The antibody Fv in this case covers a largely helical surface of EthD, an ethyl tert-butyl ether degradation protein from Hyphomicrobiales. Exposed nonpolar side chains lie there alongside histidines and charged residues. All structures and outcomes below are model-based predictions, untested by experiment.

Target sequence: MIKSIALLTRKDGMTREEFLRHWVDDHAPMALSVPGLRRYVLSLIVDEPSRADIPDQQVQADGIAELWYDDKASMQQALESPEMKALRAHGAIFIGRIKMFITEEKVIIAGGQAA

Starting design: VH: EVQLVESGGGLVQPGGSLRLSCAASGYDLSKYFLHWVRQAPGKGLEWVGYNFAKRDYINYNEKFKGRFTISSDKSKNTAYLQMNSLRAEDTAVYYCSRFEFSKFKAYWGQGTLVTVSS VL: DIQMTQSPSSLSASVGDRVTITCRASQAISFLLAWYQQKPGKAPKLLIYSADTLETGVPSRFSGSGSGTDFTLTISSLQPEDFATYYCQELVRLPLTFGQGTKVEIK

In silico complex, binder last:
């Protein structure tokens, strides 16, 4: 399972409400027809806690997008699709900064059951 | 071959209700965006809303909030537009259309006329 | 909401003429714009998507250009079957919106 994680920062001069309207209301549904995309989650940041024992890392994000693919072939299929190209073009209208990570999940506790 | 056929239009009095149907053939309706678009006589096109049935996603033009309901029946490969509390200004040809946000190939039905006469 | 403004609202032209129709969005929509042709009593027909890409089966005399807020549909040599009303549509913000239309009539 391949997971892409994108940290999103809104454009300068945009309110958080404007960003969320662009991102949640307009942008996210465009992903529904992207081929090869298994799961898509918008993680809305509700708190940024600190630890007294570890210095903070300097990260500015207004939201986190999470995209899952079965494998690298499925991810490549999605990335090459007209649907993903449109989704990315739409994102550039309201996203001012982006940092992306491509990860492999090592699942320790599966969903629906406690360890 | 993809086809969309609307039905259920007709004459209705103000305050009345009408349910339009959009029968799809040649593809699985639930796997694509299905839009409702209307056109008043001699006027331009106005988006009503869409359904993406596979993910249970429905969005409406706020103008129709509370009066129009979009739904579908997968077993009949058919989408529906339930219109309540109809007004004279709802008189229009109603189209169903399959189109993606990013993509080529918009498919349109022939339209069905709804006339709301006071 | 995004307002889509087409110019002109109507025009008269002769077979063989070059016709240009413009569409302006009230805010940036990148290339997420489609052009439609509609004849009386018929459903709209997609001509161009993604601002500049011809739909399958559409004659090469049709072309689209633009990005951001200003878009153009061009018919390089008008044919008798091209007399119709043309609409642009943005695909960026709900509610999705169309331009008011441009009627192309025979001169």
């Amino acid at each position: 399972m391949i997971k892409s994680i994108a940290l999103l920062t809104r454009k300068d001069g945009m309110t958080r409400e404007e960003f969320l309207r662009h991102w949640v209301d307009d942008h996210a549904p465009m992903a529904l027809s992207v081929p090869g995309l298994r799961r898509y989650v918008l993680s809305l940041i509700v708190d940024e806690p600190s630890r007294a024992d570890i210095p903070d890392q300097q990260v500015q994000a207004d939201g986190i997008a999470e995209l899952w693919y079965d494998d690298k072939a499925s991810m490549q299929q999605a990335l090459e699709s007209p649907e993903m190209k449109a989704l990315r073009a739409h994102g550039a209208i309201f996203i001012g900064r982006i940092k992306m990570f491509i990860t492999e999940e090592k699942v320790i506790i599966a969903g629906g059951q406690a360890a | 071959e993809v086809q969309l056929v609307e039905s259920g239009g007709g004459l209705v009095q103000p305050g009345g209700s009408l349910r339009l149907s959009c029968a799809a053939s040649g593809y699985d309706l639930s796997k694509y965006f299905l839009h409702w678009v209307r056109q008043a006589p001699g006027k331009g096109l106005e988006w009503v809303g869409y359904n993406f049935a596979k993910r249970d996603y429905i969005n409406y033009n706020e103008k129709f909030k509370g009066r129009f309901t979009i739904s579908s029946d997968k077993s009949k490969n058919t989408a529906y537009l339930q219109m309540n509390s109809l007004r004279a200004e709802d008189t229009a040809v109603y189209y169903c259309s399959r189109f993606e946000f990013s993509k080529f190939k918009a498919y349109w039905g022939q339209g069905t006329l709804v006339t709301v006469s006071s | 909401d995004i307002q889509m403004t087409q110019s002109p609202s109507s025009l008269s032209a002769s077979v063989g003429d070059r016709v240009t129709i413009t569409c302006r969005a009230s805010q940036a929509i990148s290339f997420l714009l489609a052009w439609y042709q509609q004849k009386p009593g018929k459903a709209p027909k997609l001509l161009i998507y993604s601002a500049d890409t011809l739909e399958t089966g559409v004659p090469s005399r049709f072309s689209g250009s633009g990005s951001g807020t200003d878009f153009t549909l061009t018919i390089s040599s008008l044919q008798p079957e091209d007399f119709a009303t043309y609409y642009c549509q943005e695909l960026v913000r709900l509610p999705l919106t169309f331009g008011q239309g441009t009627k192309v009539e025979i001169k």

Numbering is sequential along each chain. Binder residues are labelled VH or VL, and unlabelled residues belong to the target. Each mutant is built from and compared with the template, the best design up to that point.

## Mutant 1: VL F31N

VL Phe31, in CDR-L1, rests against Ala89. In simulations of the complex, F31N is predicted to bind more favorably than the starting design and becomes the template. The asparagine only grazes Ala89. Elsewhere, VH Phe33 gains contact with Ser33, and VL Leu94 loses a backbone hydrogen bond to Arg21. These changes do not clearly explain the gain.

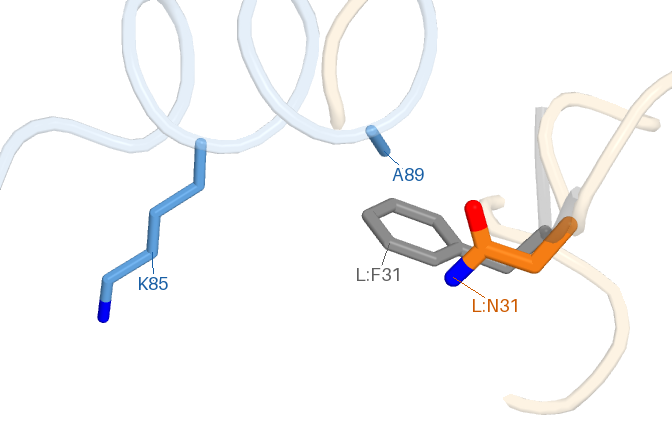
VL F31N near Lys85 and Ala89, with the old side chain gray, the new one orange and target residues blue. Throughout, dashed lines are the polar contacts of just the one model drawn; a bond that most other predictions lack is treated as absent in the text.

## Mutant 2: VL V92A

VL Val92, in CDR-L3, lies against His90 and Ile93 and hydrogen-bonds to His90 through its backbone. According to the structural model, V92A greatly decreases binding, and it is discarded. The pose shifts, the alanine just brushes Leu32, and both VH Phe33 and VH Glu100 lose Ser33. In this template, the branched side chain may help seat the Fv.

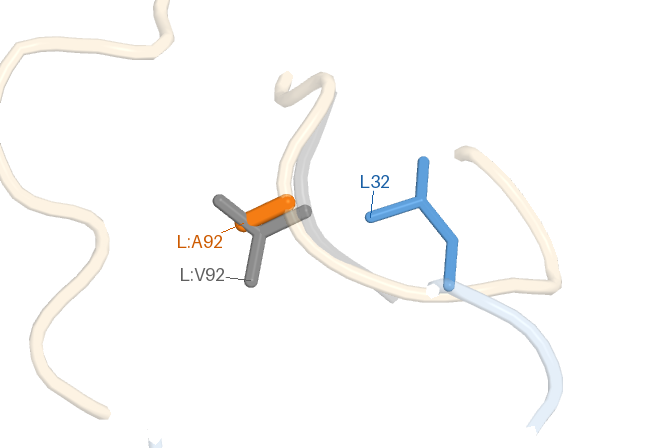
VL V92A near Leu32, with the template superposed.

## Mutant 3: VL R93S

VL Arg93, in CDR-L3, forms a salt bridge with Asp26, hydrogen-bonds to His22 and lies against Asp26 and the like-charged Arg21. Scored against the template, R93S has worse predicted binding and is dropped. Serine keeps only a hydrogen bond to Asp26, probably because it is too short to span this patch.

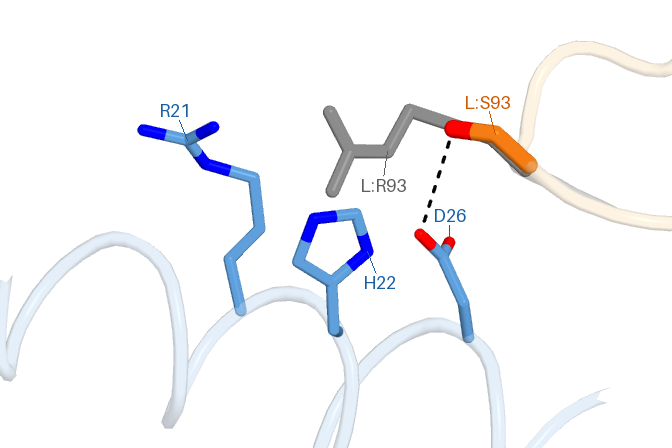
VL R93S with Arg21, His22 and Asp26.

## Mutant 4: VH F104A and VL S30G

VH Phe104, in CDR-H3, touches Pro82, and VL Ser30, in CDR-L1, touches Ile93. In simulations, the double mutant is predicted to bind far less favorably, so the template stands. No reliable pose emerges. Both mutations remove side-chain surface, but this mutant alone cannot apportion the loss.

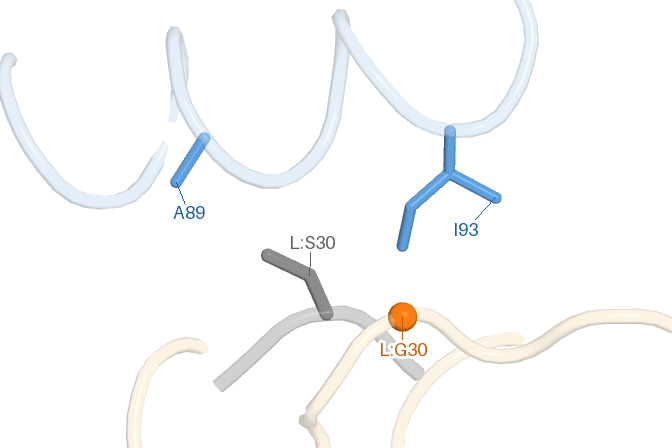
VL S30G near Ala89 and Ile93.

## Mutant 5: VH F104A

Here the VH Phe104 ring beside Pro82 is removed on its own. According to the model, F104A sharply decreases binding and is rejected. The pose is again uncertain, so this mutation suffices for the previous loss, leaving the effect of VL S30G unknown. The ring may both cover the proline and support CDR-H3.

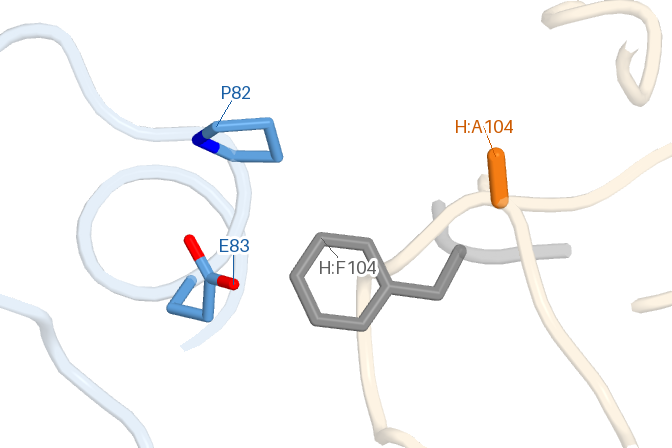
VH F104A near Pro82 and Glu83.

## Mutant 6: VH K31D/F33W/K105S

VH Phe33, in CDR-H1, contacts Leu32 and Ser33, while VH Lys31 and VH Lys105 have no lasting target contact. The triple mutant's predicted binding is judged better, and it becomes the template.

The tryptophan extends to Pro29 and hydrogen-bonds to Ser33, which loses its bond to VH Glu100. An indole offers both a broad nonpolar face and a hydrogen-bond donor, a plausible match for this patch. The other new residues make no steady contact, but they reduce positive charge, and the credit cannot be divided.

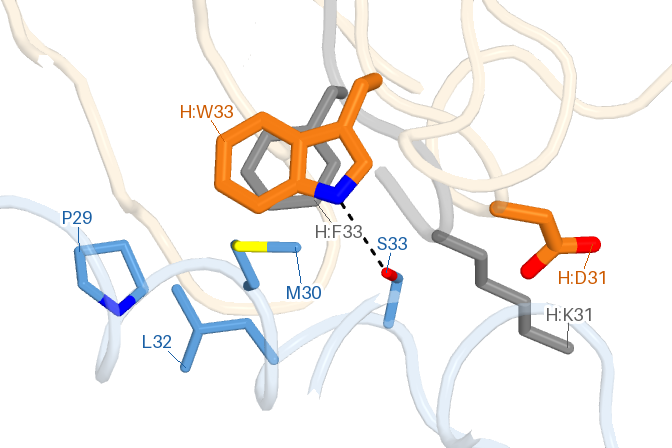
VH F33W and K31D, shown with Pro29, Met30, Leu32 and Ser33.

## Mutant 7: VH S102W and VL R93M

VH Ser102, in CDR-H3, touches Pro82. VL Arg93 lies against Arg21, hydrogen-bonds to His22 and now pairs with Glu18 as well as Asp26. In simulations, the mutant is predicted to bind about as favorably as the template, which is retained.

Tryptophan covers Pro82 and Glu83. Methionine gives up the polar bonds but stays against Arg21 and Asp26. Set beside VL R93S, this suggests that length matters at that position, although the tryptophan may be offsetting a loss.

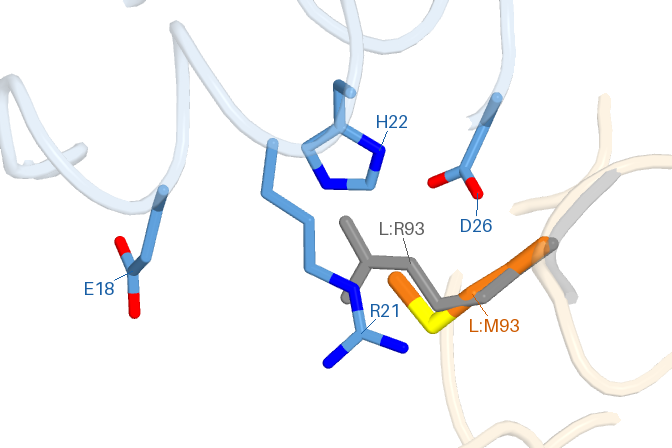
VL R93M with Glu18, Arg21, His22 and Asp26.

## Mutant 8: VL A28D/V92A

VL Ala28, in CDR-L1, only skims Ile93, while VL Val92 contacts His90 and Ile93. According to the model, A28D/V92A increases binding, giving a new template.

The aspartate settles against Ile93, and VL Ala92 keeps the backbone hydrogen bond to His90. VH Trp33 loses its packing against Ser33, and VL Leu32 leaves Ala86. V92A was predicted to be very harmful in an earlier template, so its effect appears to depend on context. Perhaps the aspartate replaces the valine's contact with Ile93, though neither mutation is isolated here.

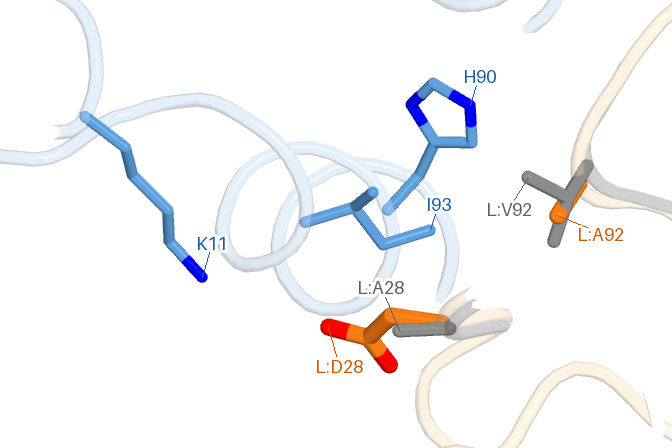
VL A28D/V92A with Lys11, His90 and Ile93.

## Mutant 9: VH S102T and VL D28F

VH Ser102 touches Pro82, and VL Asp28 touches Ile93. The mutant's computed binding is judged worse, and it is set aside. Threonine and phenylalanine keep the same partners, so the contacts explain little, and either mutation could be responsible.

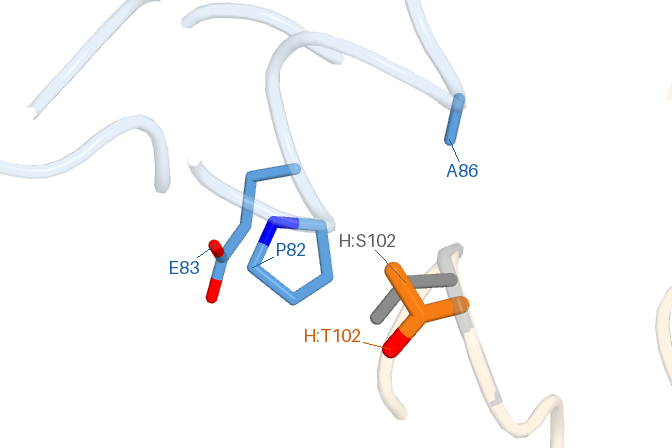
VH S102T near Pro82, Glu83 and Ala86.

## Mutant 10: VL S30D

VL Ser30 lies against Ile93 and, in this template, hydrogen-bonds to the Ala89 backbone. In simulations, S30D is predicted to bind far less favorably and is not kept. The Fv adopts a different pose, with the aspartate forming a salt bridge to Arg39. A carboxylate cannot donate a hydrogen bond to a backbone carbonyl as a hydroxyl can, which may make the original site unsuitable.

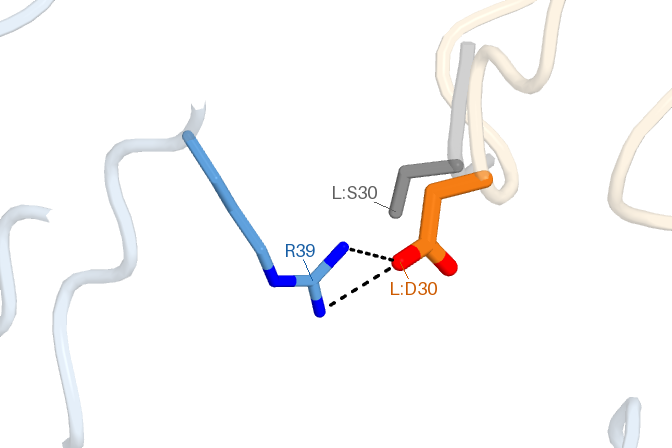
VL S30D with Arg39, with the template superposed.

## Mutant 11: VL L32F

VL Leu32, in CDR-L1, rests against His90. According to the model, L32F greatly decreases binding, and the leucine stays. The mutant cannot be placed with confidence. Its rigid ring may fit poorly against this helix.

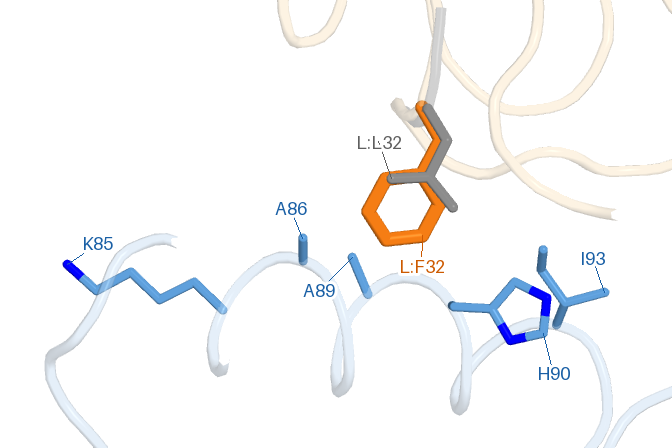
VL L32F overlaid on the template pose, with Lys85, Ala86, Ala89, His90 and Ile93.

## Mutant 12: VH S102R and VL L32T

VH Ser102 contacts Pro82, and VL Leu32 contacts His90. Scored against the template, the mutant has far worse predicted binding and is discarded. There is no dependable pose to interpret. Threonine may be too short and polar to replace the leucine, but the arginine could also be at fault.

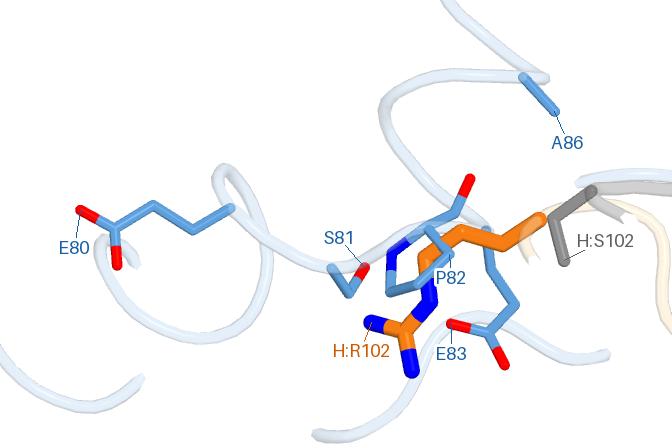
VH S102R overlaid on the template pose, with Glu80, Ser81, Pro82, Glu83 and Ala86.

## Mutant 13: VH Y57P

VH Tyr57, in CDR-H2, covers Pro29 and Leu32. In simulations, Y57P is predicted to bind less favorably, leaving the template unchanged. Proline keeps Leu32 but loses Pro29. The likely cost is the missing aromatic face, a good partner for a proline ring, and the loop may also be strained.

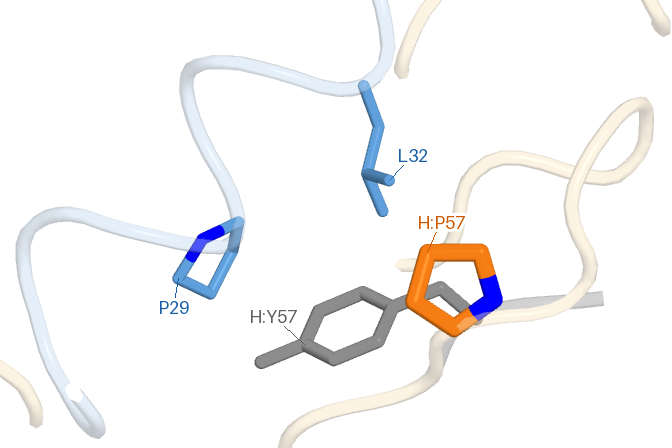
VH Y57P with Pro29 and Leu32.

## Mutant 14: VH R55K/Y57F

VH Arg55, in CDR-H2, lies along Leu32 and hydrogen-bonds to its backbone, while VH Tyr57 covers Pro29 and Leu32. According to the model, R55K/Y57F leaves binding essentially unaffected, and it is not adopted.

Lysine retains the packing without the hydrogen bond, phenylalanine keeps the tyrosine's partners, and VH Trp33 regains its packing against Ser33. The long chain and the ring seem to matter more than the guanidinium and hydroxyl groups.

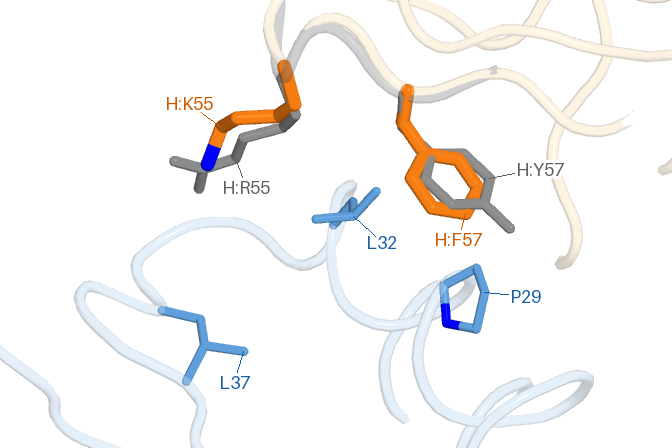
VH R55K/Y57F with Pro29, Leu32 and Leu37.

## Mutant 15: VH R55S

This mutation shortens VH Arg55, the side chain that runs along Leu32 and bonds to its backbone. The predicted binding of R55S is judged worse, and arginine is retained. In a different pose, the serine makes only glancing contact with Met30, His90 and Ile93. It probably lacks the reach that arginine and lysine share.

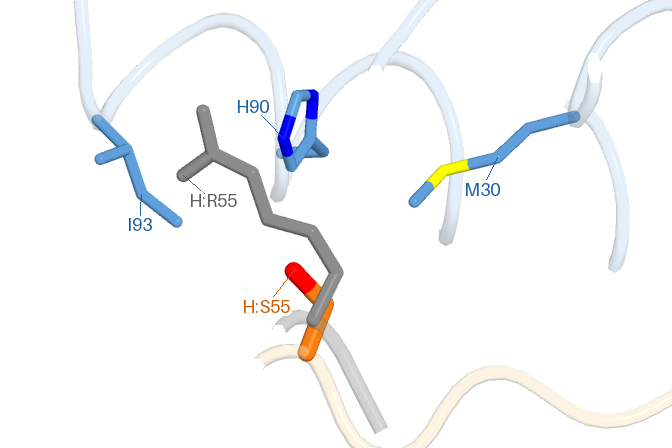
VH R55S near Met30, His90 and Ile93, with the template superposed.

## Mutant 16: VH W33L/R55L and VL A92S

VH Trp33 covers Pro29 and Leu32 and bonds to Ser33, VH Arg55 holds Leu32, and the VL Ala92 backbone bonds to His90. In simulations, the mutant is predicted to bind far less favorably and is rejected.

The pose changes. VH Leu33 meets Asp26, Pro29 and Met30, VH Leu55 moves to Ala89 and His90, and VL Ser92 grazes Leu32. Weakening the hold around the target's Leu32 is a plausible cause, but no single mutation can be blamed.

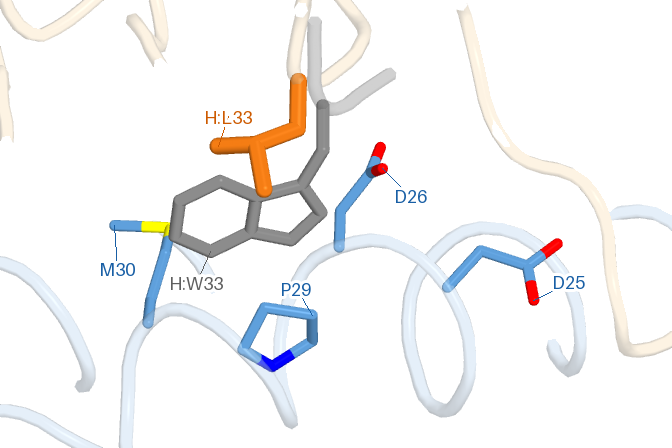
VH W33L near Asp25, Asp26, Pro29 and Met30, with the template superposed.

## Mutant 17: VL D28Y

VL Asp28 sits against Ile93. According to the model, D28Y greatly decreases binding, and it is not carried forward. The pose shifts, and the tyrosine contacts and hydrogen-bonds to Gln113. VL Ser30 loses its bond to Ala89, and VL Arg93 leaves Arg21. Together with the mutant containing VL D28F, this suggests that an aromatic ring here is too bulky or a poor substitute for the charge.

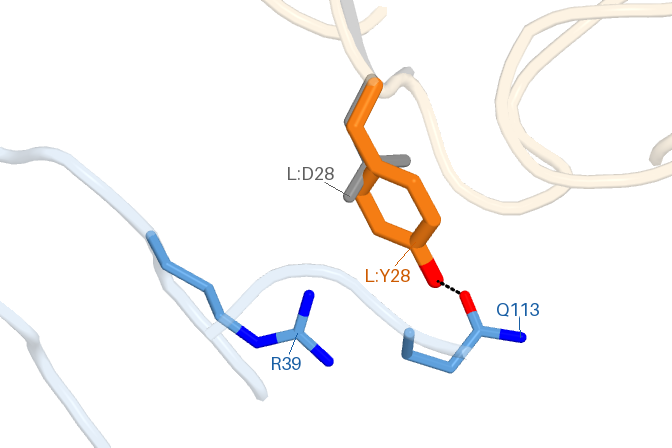
VL D28Y with Arg39 and Gln113, with the template superposed.

## The resulting design

The best design is mutant 8, which carries VH K31D/F33W/K105S and VL A28D/F31N/V92A. It is predicted to bind far better than the starting design, and its interface is modelled with confidence.

Final design: VH: EVQLVESGGGLVQPGGSLRLSCAASGYDLSDYWLHWVRQAPGKGLEWVGYNFAKRDYINYNEKFKGRFTISSDKSKNTAYLQMNSLRAEDTAVYYCSRFEFSKFSAYWGQGTLVTVSS VL: DIQMTQSPSSLSASVGDRVTITCRASQDISNLLAWYQQKPGKAPKLLIYSADTLETGVPSRFSGSGSGTDFTLTISSLQPEDFATYYCQELARLPLTFGQGTKVEIK

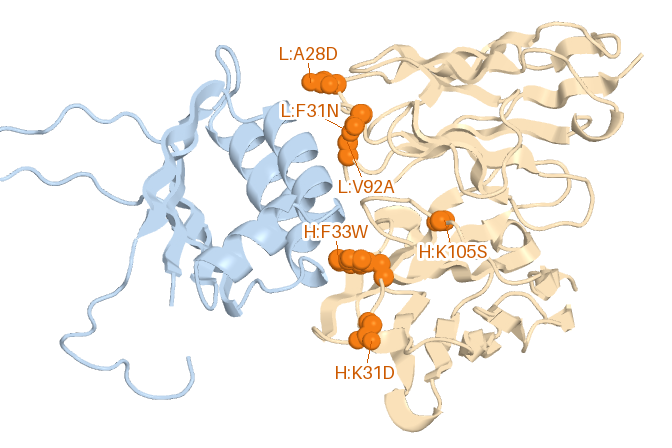
The whole final complex, with the target pale blue, the binder pale orange and side chains that differ from the start as orange spheres.

## What the predictions favor

Around Pro29, Leu32 and Ser33, the predictions favor aromatic cover from VH Trp33, VH Phe52 and tyrosine or phenylalanine at VH 57, with a long arginine or lysine at VH 55. In CDR-H3, VH Phe101 covers Met30, and VH Phe104 should be kept even though it has no steady target contact in the final model.

Along Ala89, His90 and Ile93, they favor modest side chains: VL Asp28, a hydrogen-bond donor in VL Ser30, VL Asn31 and the aliphatic VL Leu32. VL 92 bonds to His90 through its backbone, and alanine there is favored only in the later design with VL Asp28. The patch around Arg21, His22 and Asp26 suits a long side chain such as VL Arg93, supported by the backbone bond from VL Leu94 to Asp26.

The predictions disfavor aromatic rings at VL 28 and VL 32, a carboxylate at VL 30, proline at VH 57, and short side chains at VH 55, VH 104 and VL 93. A new salt bridge or hydrogen bond is no sign of progress when it comes with a displaced pose.